# Mutating a nanobody against a DUF2577 protein

The target, a DUF2577 domain-containing protein from unclassified Lachnospiraceae: MKKKILDLMKTEFLKNLSLADLELLEGEEGEIKKRDANGIETGDIEHFAKILVEVKKGNGALSRLQIPVKIPNGKLKFKSEEIENGTQSYLVYFKDLEISFIDSKGNAYFRAKDYEIEEDKNDDFK

The starting nanobody: QVQLVESGGGLVQAGGSLRLSCAASGSISGSYIMGWYRQAPGKQRELVAAITPFGWTIYADSVKGRFTISRDNAKNTVYLQMNSLKPGDTAVYYCNLTRSSSYGTVDYWGQGTQVTVSS

Backbone model:
């Protein structure tokens, strides 16, 4: 099997990120107009959620990295004002996190099939 | 104050199967990622498999298709079904529970169970 070193590094990075401690920062929902193989709009609309997460301090070289992740057909599972005003803090888990695209400037774009959140409570550490 | 007790290790012929179990006892609040790591003599400890509170799994490439991780939340127990075992799977297998948050990090390890795969 031929596999480039870059592909192996991407695979290991995604495994580490999937197990990292991720805090929810913000999110939004959006839509994409679907197109056929000829680039012509079909009239169909694909809904998505996009959430921004931060790798928590103490996760080595990944600490404080902020990552926007697109969830095709996803919805927000939180109210944005709860995050913005600091009344709620959430940990985030992704299903099948992957890099969908790397642009010419080297920026990576992430997506996942699904996500879940869990309230980040102090009582777990009492 | 979580204690982890692994069981199910032992000696097995290549091609055989073993099922590891790890039961967590003590006061458990919140949700944890549960996983299995292994360490062979002279090597670094490595991830074998992990499972999130929502049932999503991550495997090392070397075990995909042969090992299956699962969890029973009612029993606070994580399992590792190991099929098609190879001599290279010989190691001490450790159970791990972990959770990190802005309030701190907990990271619990079992004492390990030996798995030996003979040719």
């Amino acid at each position: 099997m031929k596999k480039k070193i870059l592909d192996l590094m991407k695979t290991e990075f995604l495994k580490n990120l999937s197990l990292a401690d991720l805090e929810l920062l913000e999110g939004e929902e959006g839509e994409i107009k679907k197109r056929d193989a000829n680039g012509i709009e079909t009239g169909d609309i694909e809904h998505f959620a996009k959430i921004l997460v931060e790798v928590k301090k103490g996760n080595g070289a990944l600490s404080r990295l902020q990552i926007p992740v697109k969830i095709p057909n996803g919805k927000l599972k939180f109210k944005s004002e709860e995050i913005e005003n600091g009344t709620q803090s959430y940990l985030v888990y992704f299903k099948d996190l992957e890099i969908s695209f790397i642009d010419s400037k080297g920026n990576a774009y992430f997506r996942a099939k699904d996500y879940e959140i869990e309230e980040d409570k102090n009582d777990d550490f009492k | 104050q979580v204690q982890l007790v692994e069981s199910g290790g032992g000696l097995v012929q290549a091609g055989g199967s073993l099922r590891l179990s790890c039961a967590a006892s003590g006061s458990i609040s919140g949700s944890y990622i549960m996983g299995w790591y292994r360490q062979a003599p002279g090597k670094q400890r490595e991830l074998v498999a992990a499972i999130t509170p929502f049932g999503w799994t991550i495997y090392a490439d070397s075990v995909k298709g042969r090992f299956t991780i699962s969890r029973d939340n009612a029993k606070n127990t994580v399992y590792l079904q190991m099929n098609s075992l190879k001599p290279g799977d010989t190691a001490v297998y450790y159970c791990n529970l972990t959770r990190s948050s802005s309030y701190g990090t907990v990271d619990y390890w079992g004492q390990g169970t030996q798995v030996t795969v003979s040719s």

The target's site includes helical Lys15, Ser18 and Leu19, strand residues Tyr93, Glu116 and Glu118, and loop residues Asp21 and Asp120. The nanobody meets it mainly through three binding loops, CDR1 to CDR3. Numbering is sequential along each chain.

All structures and binding effects here are predicted by computer, not measured. Each design mutates the parent, the best binder so far, and is compared with it.

## 1. Positions 56, 99 and 103

This design puts tyrosine in place of Trp56, lysine in place of Arg99 and aspartate in place of Tyr103. Trp56 lies across the target's Tyr93–Lys95 and Asp114–Glu116, Arg99 pairs with its Glu118 and Asp124, and Tyr103 contacts its tail.

By the model, binding is less likely, so the parent stays. No reliable pose emerges; perhaps tyrosine cannot cover tryptophan's broad footprint.

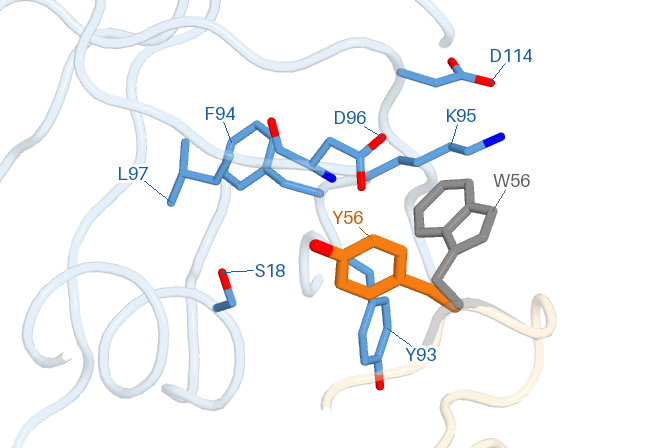
Tyrosine replacing Trp56, overlaid on the parent's pose near target Tyr93 and Lys95 (old side chain gray, new orange, target blue). These views use one predicted model apiece and draw its polar contacts as dashes; the text follows the consensus of the predictions, so the two can differ.

## 2. Position 100

CDR3 takes arginine in place of Ser100, which hydrogen-bonds to the target's Asp21.

The design is far more likely to bind, by the model, and becomes the parent. Arginine contacts the target's Asp21 and Tyr93 and hydrogen-bonds to its backbone at Ala20 and Val92. A long, positive side chain probably suits this acidic spot.

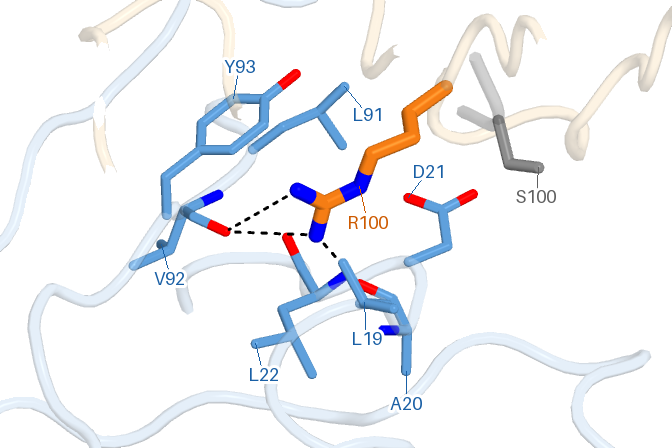
Arginine replacing Ser100, with target Ala20, Asp21, Val92 and Tyr93.

## 3. Positions 54 and 103

Here we have proline in place of Phe54, which rests on the target's Tyr93 and Glu116, and glutamate in place of Tyr103, now just grazing its Asn122.

The model finds binding more likely, and both mutations carry forward. Proline keeps the same partners, while glutamate has no lasting contact. Proline may stiffen CDR2, but the contacts do not explain the gain.

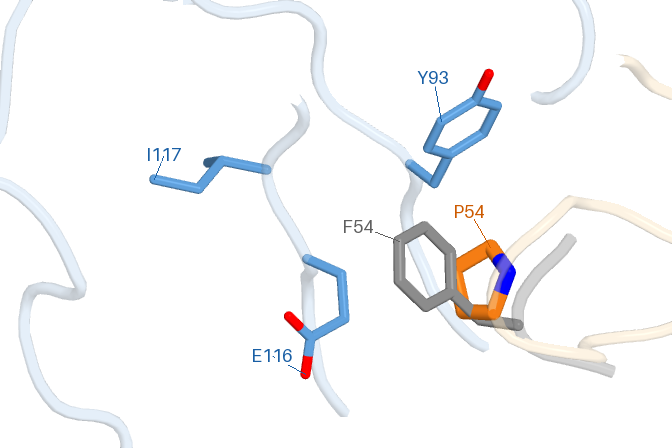
Proline replacing Phe54, beside target Tyr93 and Glu116.

## 4. Position 102

The mutation is tyrosine in place of Ser102, which hydrogen-bonds to the target's Asp120 through side chain and backbone.

Binding becomes less likely, by the model, and tyrosine is dropped. The pose shifts, tyrosine only brushes the target's Asn122, and the binder's Arg100 loses its bonds to the target backbone. Letting go of Asp120 may unsettle CDR3.

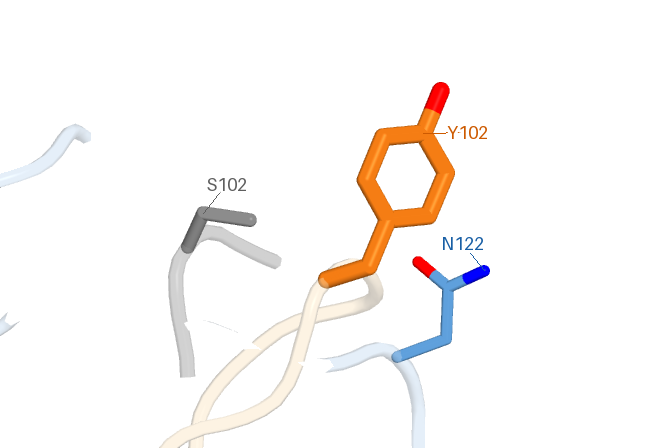
Tyrosine replacing Ser102 near target Asn122, with the parent overlaid on the new pose.

## 5. Positions 59, 100 and 102

This design has phenylalanine in place of Tyr59, lysine in place of Arg100 and isoleucine in place of Ser102. The old residues respectively graze the target's Lys15, form a salt bridge with its Asp21 and hydrogen-bond to its Asp120.

It is more likely to bind, by the model, and becomes the parent. Phe59's backbone bonds to the target's Lys15. Lys100 keeps the salt bridge and bonds to the target backbone at Leu19. Ile102 holds Asp120 through its backbone and adds packing against the target's Glu23 and Lys56. Any of these could contribute.

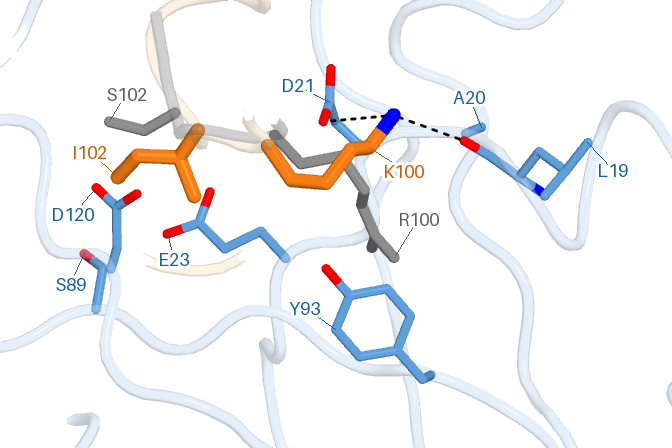
Lysine replacing Arg100 and isoleucine replacing Ser102, with target Asp21, Glu23 and Asp120.

## 6. Positions 29, 56 and 101

Next come threonine in place of Ser29, glycine in place of Trp56 and methionine in place of Ser101. Ser29 skims the target's Asp123, Trp56 covers its strands, and Ser101's backbone bonds to its Asp21.

The model rates binding far less likely, and the parent stands. There is no dependable pose. Losing the whole tryptophan side chain is the likeliest cause.

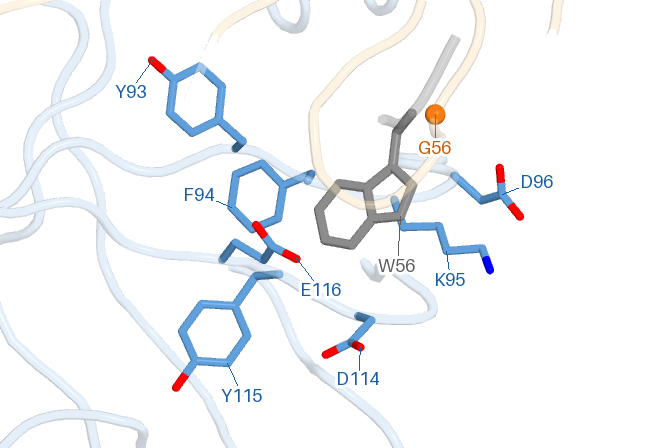
Glycine replacing Trp56, with target Tyr93, Lys95 and Glu116.

## 7. Positions 100, 102 and 103

CDR3 receives serine in place of Lys100, serine in place of Ile102 and tyrosine in place of Glu103. Lys100 pairs with the target's Asp21, Ile102 holds its Asp120, and Glu103 has no steady partner.

This return to the starting CDR3 is far less likely to bind, by the model, and is discarded. The original hydrogen bonds and tyrosine packing reappear in a shifted pose, but apparently cannot replace the longer side chains at 100 and 102.

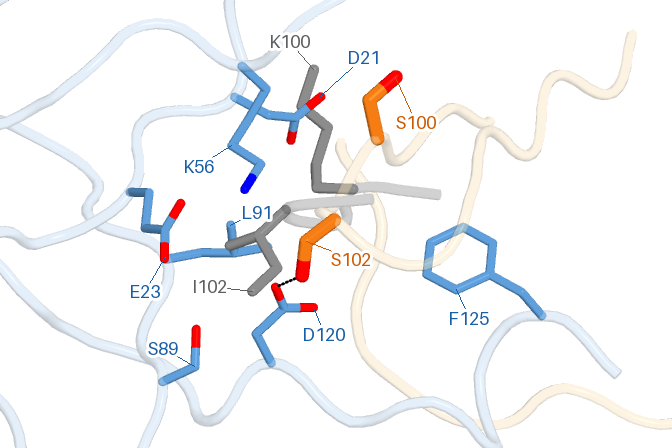
Serines replacing Lys100 and Ile102, near target Asp21 and Asp120.

## 8. Positions 100 and 102

We now see arginine in place of both Lys100 and Ile102, CDR3's links to the target's Asp21 and Asp120.

By the model, the design is less likely to bind, so the parent remains. Arg100 keeps the salt bridge, but Arg102 merely brushes the target's Lys121 and Asn122. Losing Asp120 may again be the cost.

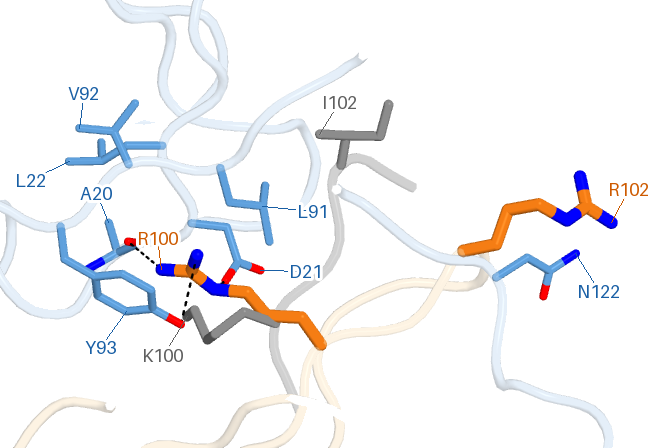
Arginines replacing Lys100 and Ile102, with target Asp21, Tyr93 and Asn122.

## 9. Positions 53 and 56

CDR2 gets alanine in place of Pro53, which touches the target's Tyr93 and Glu118, and methionine in place of Trp56, which spans its strands.

Binding is far less likely in the model, and neither is kept. The nanobody docks differently: alanine has no stable contact, and methionine turns toward the target's Ser18, Leu22 and Leu97. A flexible chain seems a poor substitute for a flat ring.

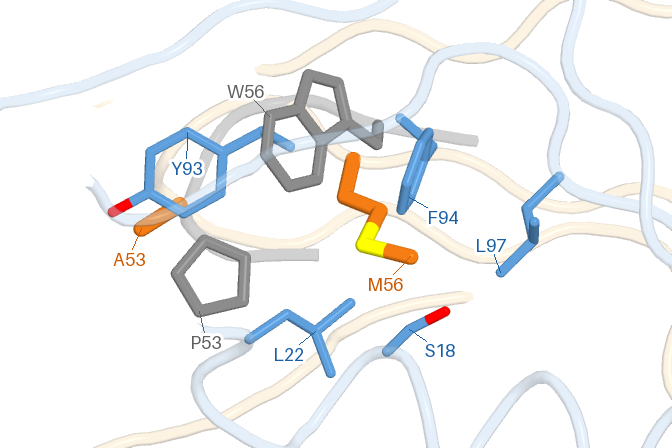
Methionine replacing Trp56 and alanine replacing Pro53 near target Tyr93 and Leu97, with the parent overlaid on the new pose.

## 10. Positions 103 and 104

The mutations are aspartate in place of Glu103, which lacks a steady partner, and lysine in place of Gly104, which skims the target's Asp21.

The design is about as likely to bind, by the model, so the parent is retained. Aspartate sits near the target's like-charged Asp120, and lysine finds no lasting contact. Both positions appear peripheral.

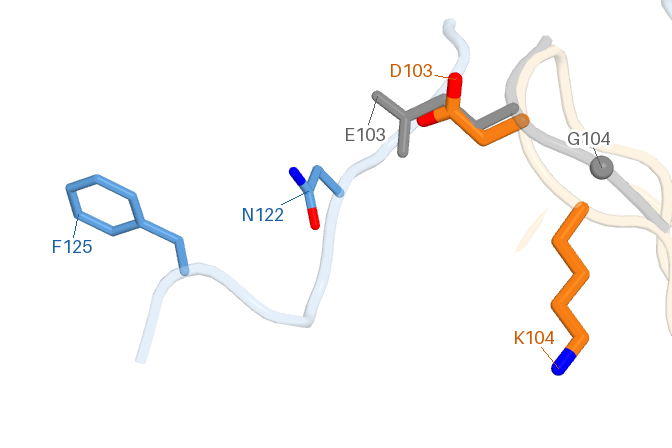
Aspartate replacing Glu103 and lysine replacing Gly104, near target Asn122 and Phe125.

## 11. Positions 33, 54 and 103

This design carries tyrosine in place of Ile33, isoleucine in place of Pro54 and serine in place of Glu103. Ile33 sits against the target's Leu19 and Tyr93, Pro54 against its Tyr93 and Glu116; Glu103 is unengaged.

The model makes binding far less likely, leaving the parent unchanged. No credible pose forms. Tyrosine may crowd a snug hydrophobic spot, though it is not tested alone.

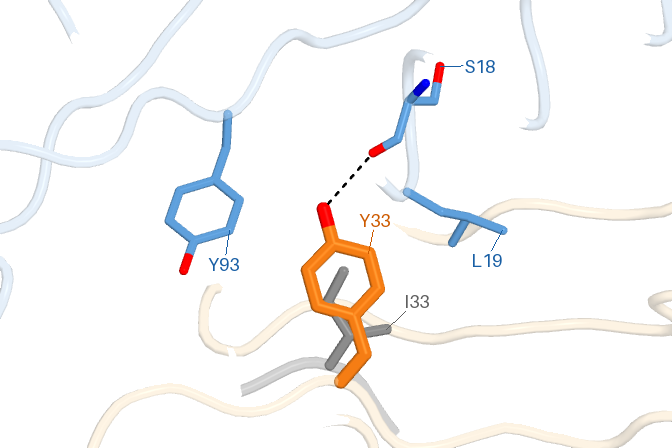
Tyrosine replacing Ile33, with target Leu19 and Tyr93.

## 12. Positions 33 and 58

Here are valine in place of Ile33, which contacts the target's Leu19 and Tyr93, and lysine in place of Ile58, which lies along its Lys15, Ser18 and Leu19.

The pair is far less likely to bind, by the model, and is set aside. The pose is uncertain. Valine may underfill its space, while lysine could bring unwelcome positive charge near Lys15.

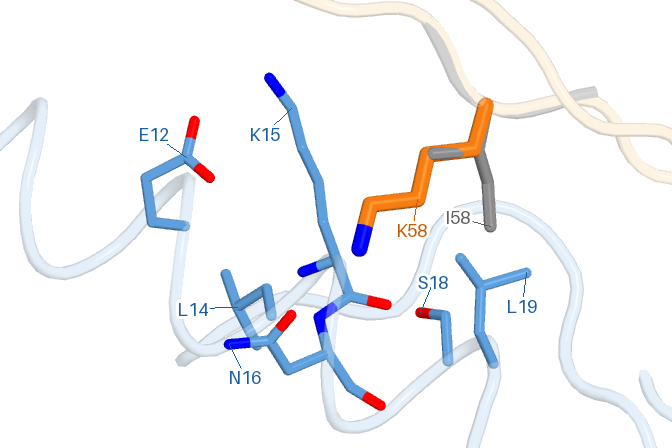
Lysine replacing Ile58, overlaid on the parent's pose near target Lys15 and Leu19.

## 13. Positions 54 and 58

CDR2 takes histidine in place of Pro54, which meets the target's Tyr93 and Glu116, and alanine in place of Ile58, which lines its helix.

By the model, binding is far less likely, and the parent holds. Histidine adds a hydrogen bond to the target's Glu118, but alanine hardly reaches its Lys15, and the binder's Asp61 loses its salt bridge there. Lost helix packing probably outweighs the new bond.

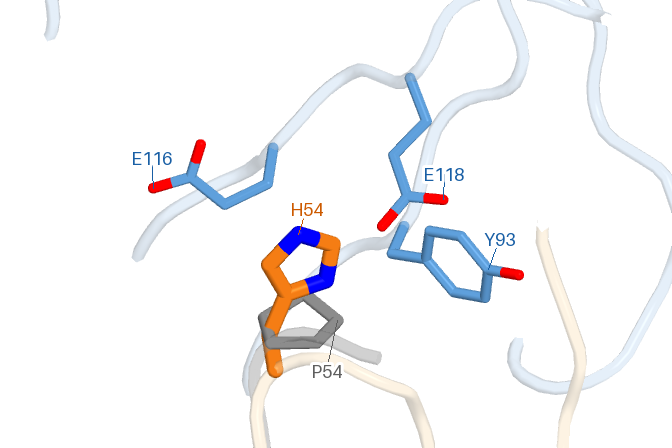
Histidine replacing Pro54, with target Tyr93, Glu116 and Glu118.

## 14. Positions 98 and 102

This design has serine in place of Thr98, which makes no steady target contact, and arginine in place of Ile102, which touches the target's Glu23, Lys56 and Asp120.

It is more likely to bind, by the model, and becomes the parent. Arg102 keeps the backbone bond to Asp120 and adds a salt bridge, although the binder's Lys100 loses its own with the target's Asp21. Ser98 stays off the target. Arg102 misses Asp120 in design 8, so its value seems to depend on its neighbours.

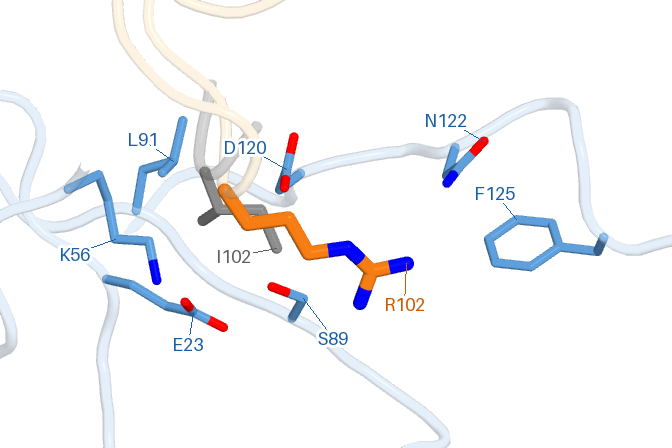
Arginine replacing Ile102, with target Ser89 and Asp120.

## 15. Positions 58, 100 and 102

Next are tyrosine in place of Ile58, aspartate in place of Lys100 and glutamate in place of Arg102. The old residues contact the target's helix, Asp21 and Asp120, respectively.

The model judges binding far less likely, and all are dropped. No trustworthy pose results. The new acids are plausibly repelled by the target's aspartates, and tyrosine may fit the helix poorly.

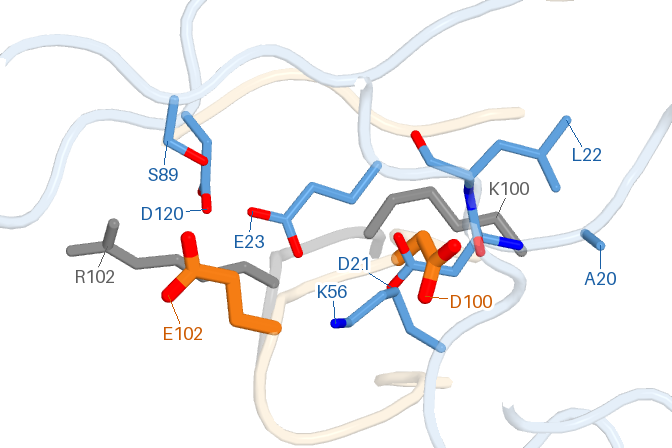
Aspartate replacing Lys100 and glutamate replacing Arg102, overlaid on the parent's pose near target Asp21 and Asp120.

## 16. Positions 50 and 54

CDR2 receives leucine in place of Ala50, which touches the target's Leu19, and alanine in place of Pro54, which touches its Tyr93 and Glu116.

Binding is far less likely, by the model, so the parent stays. The complex has no reliable pose. Leucine may collide with Leu19, or alanine may loosen the loop.

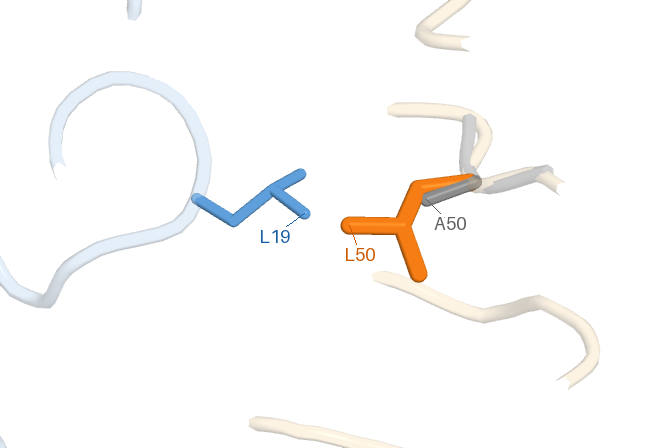
Leucine replacing Ala50, overlaid on the parent's pose beside target Leu19.

## 17. Positions 31 and 105

The mutations are tyrosine in place of Ser31, which hydrogen-bonds to the target's Tyr93 and Glu118, and glutamine in place of Thr105, which bonds to its Asp21 and Lys57.

This design is far less likely to bind, by the model, and is not kept. Tyrosine rests on the target's Leu91 and Glu118, while glutamine only skims nearby residues. Both lose their hydrogen bonds, suggesting that short hydroxyl side chains fit better.

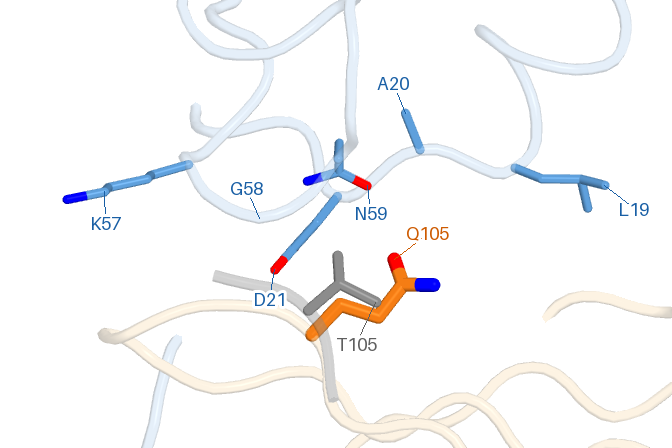
Glutamine replacing Thr105, with target Asp21 and Lys57.

## What this target wants

The best design overall is design 14: QVQLVESGGGLVQAGGSLRLSCAASGSISGSYIMGWYRQAPGKQRELVAAITPPGWTIFADSVKGRFTISRDNAKNTVYLQMNSLKPGDTAVYYCNLSRKSREGTVDYWGQGTQVTVSS

It carries Pro54, Phe59, Ser98, Lys100, Arg102 and Glu103, and by the model is far more likely to bind than the starting nanobody.

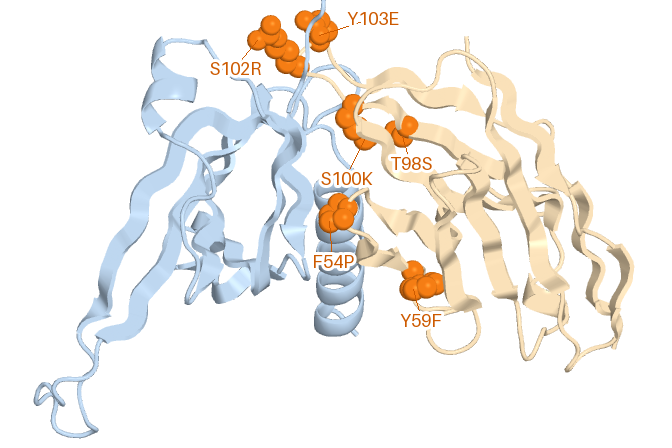
The final complex, target pale blue and binder pale orange, with side chains that differ from the start as orange spheres.

The predictions favor a close hydrophobic fit around the target's Leu19 and Tyr93. The binder supplies it with broad Trp56, branched Ile33 and Ile58, small Ala50, and prolines at 53 and 54. Around this core, they favor a long positive side chain at binder position 100 near the target's Asp21, and a residue at 102 that keeps hold of its Asp120, here arginine. The binder's Ser31 and Thr105 provide short-reach hydrogen bonds, and its Asp61 pairs with the target's Lys15. Binder positions 103 and 104 look more tolerant.

The predictions argue against shrinking Trp56, resizing the other core residues, enlarging 31 and 105, or placing acids at 100 and 102. Most of these lessons come from combined mutations, so each position's share remains an inference.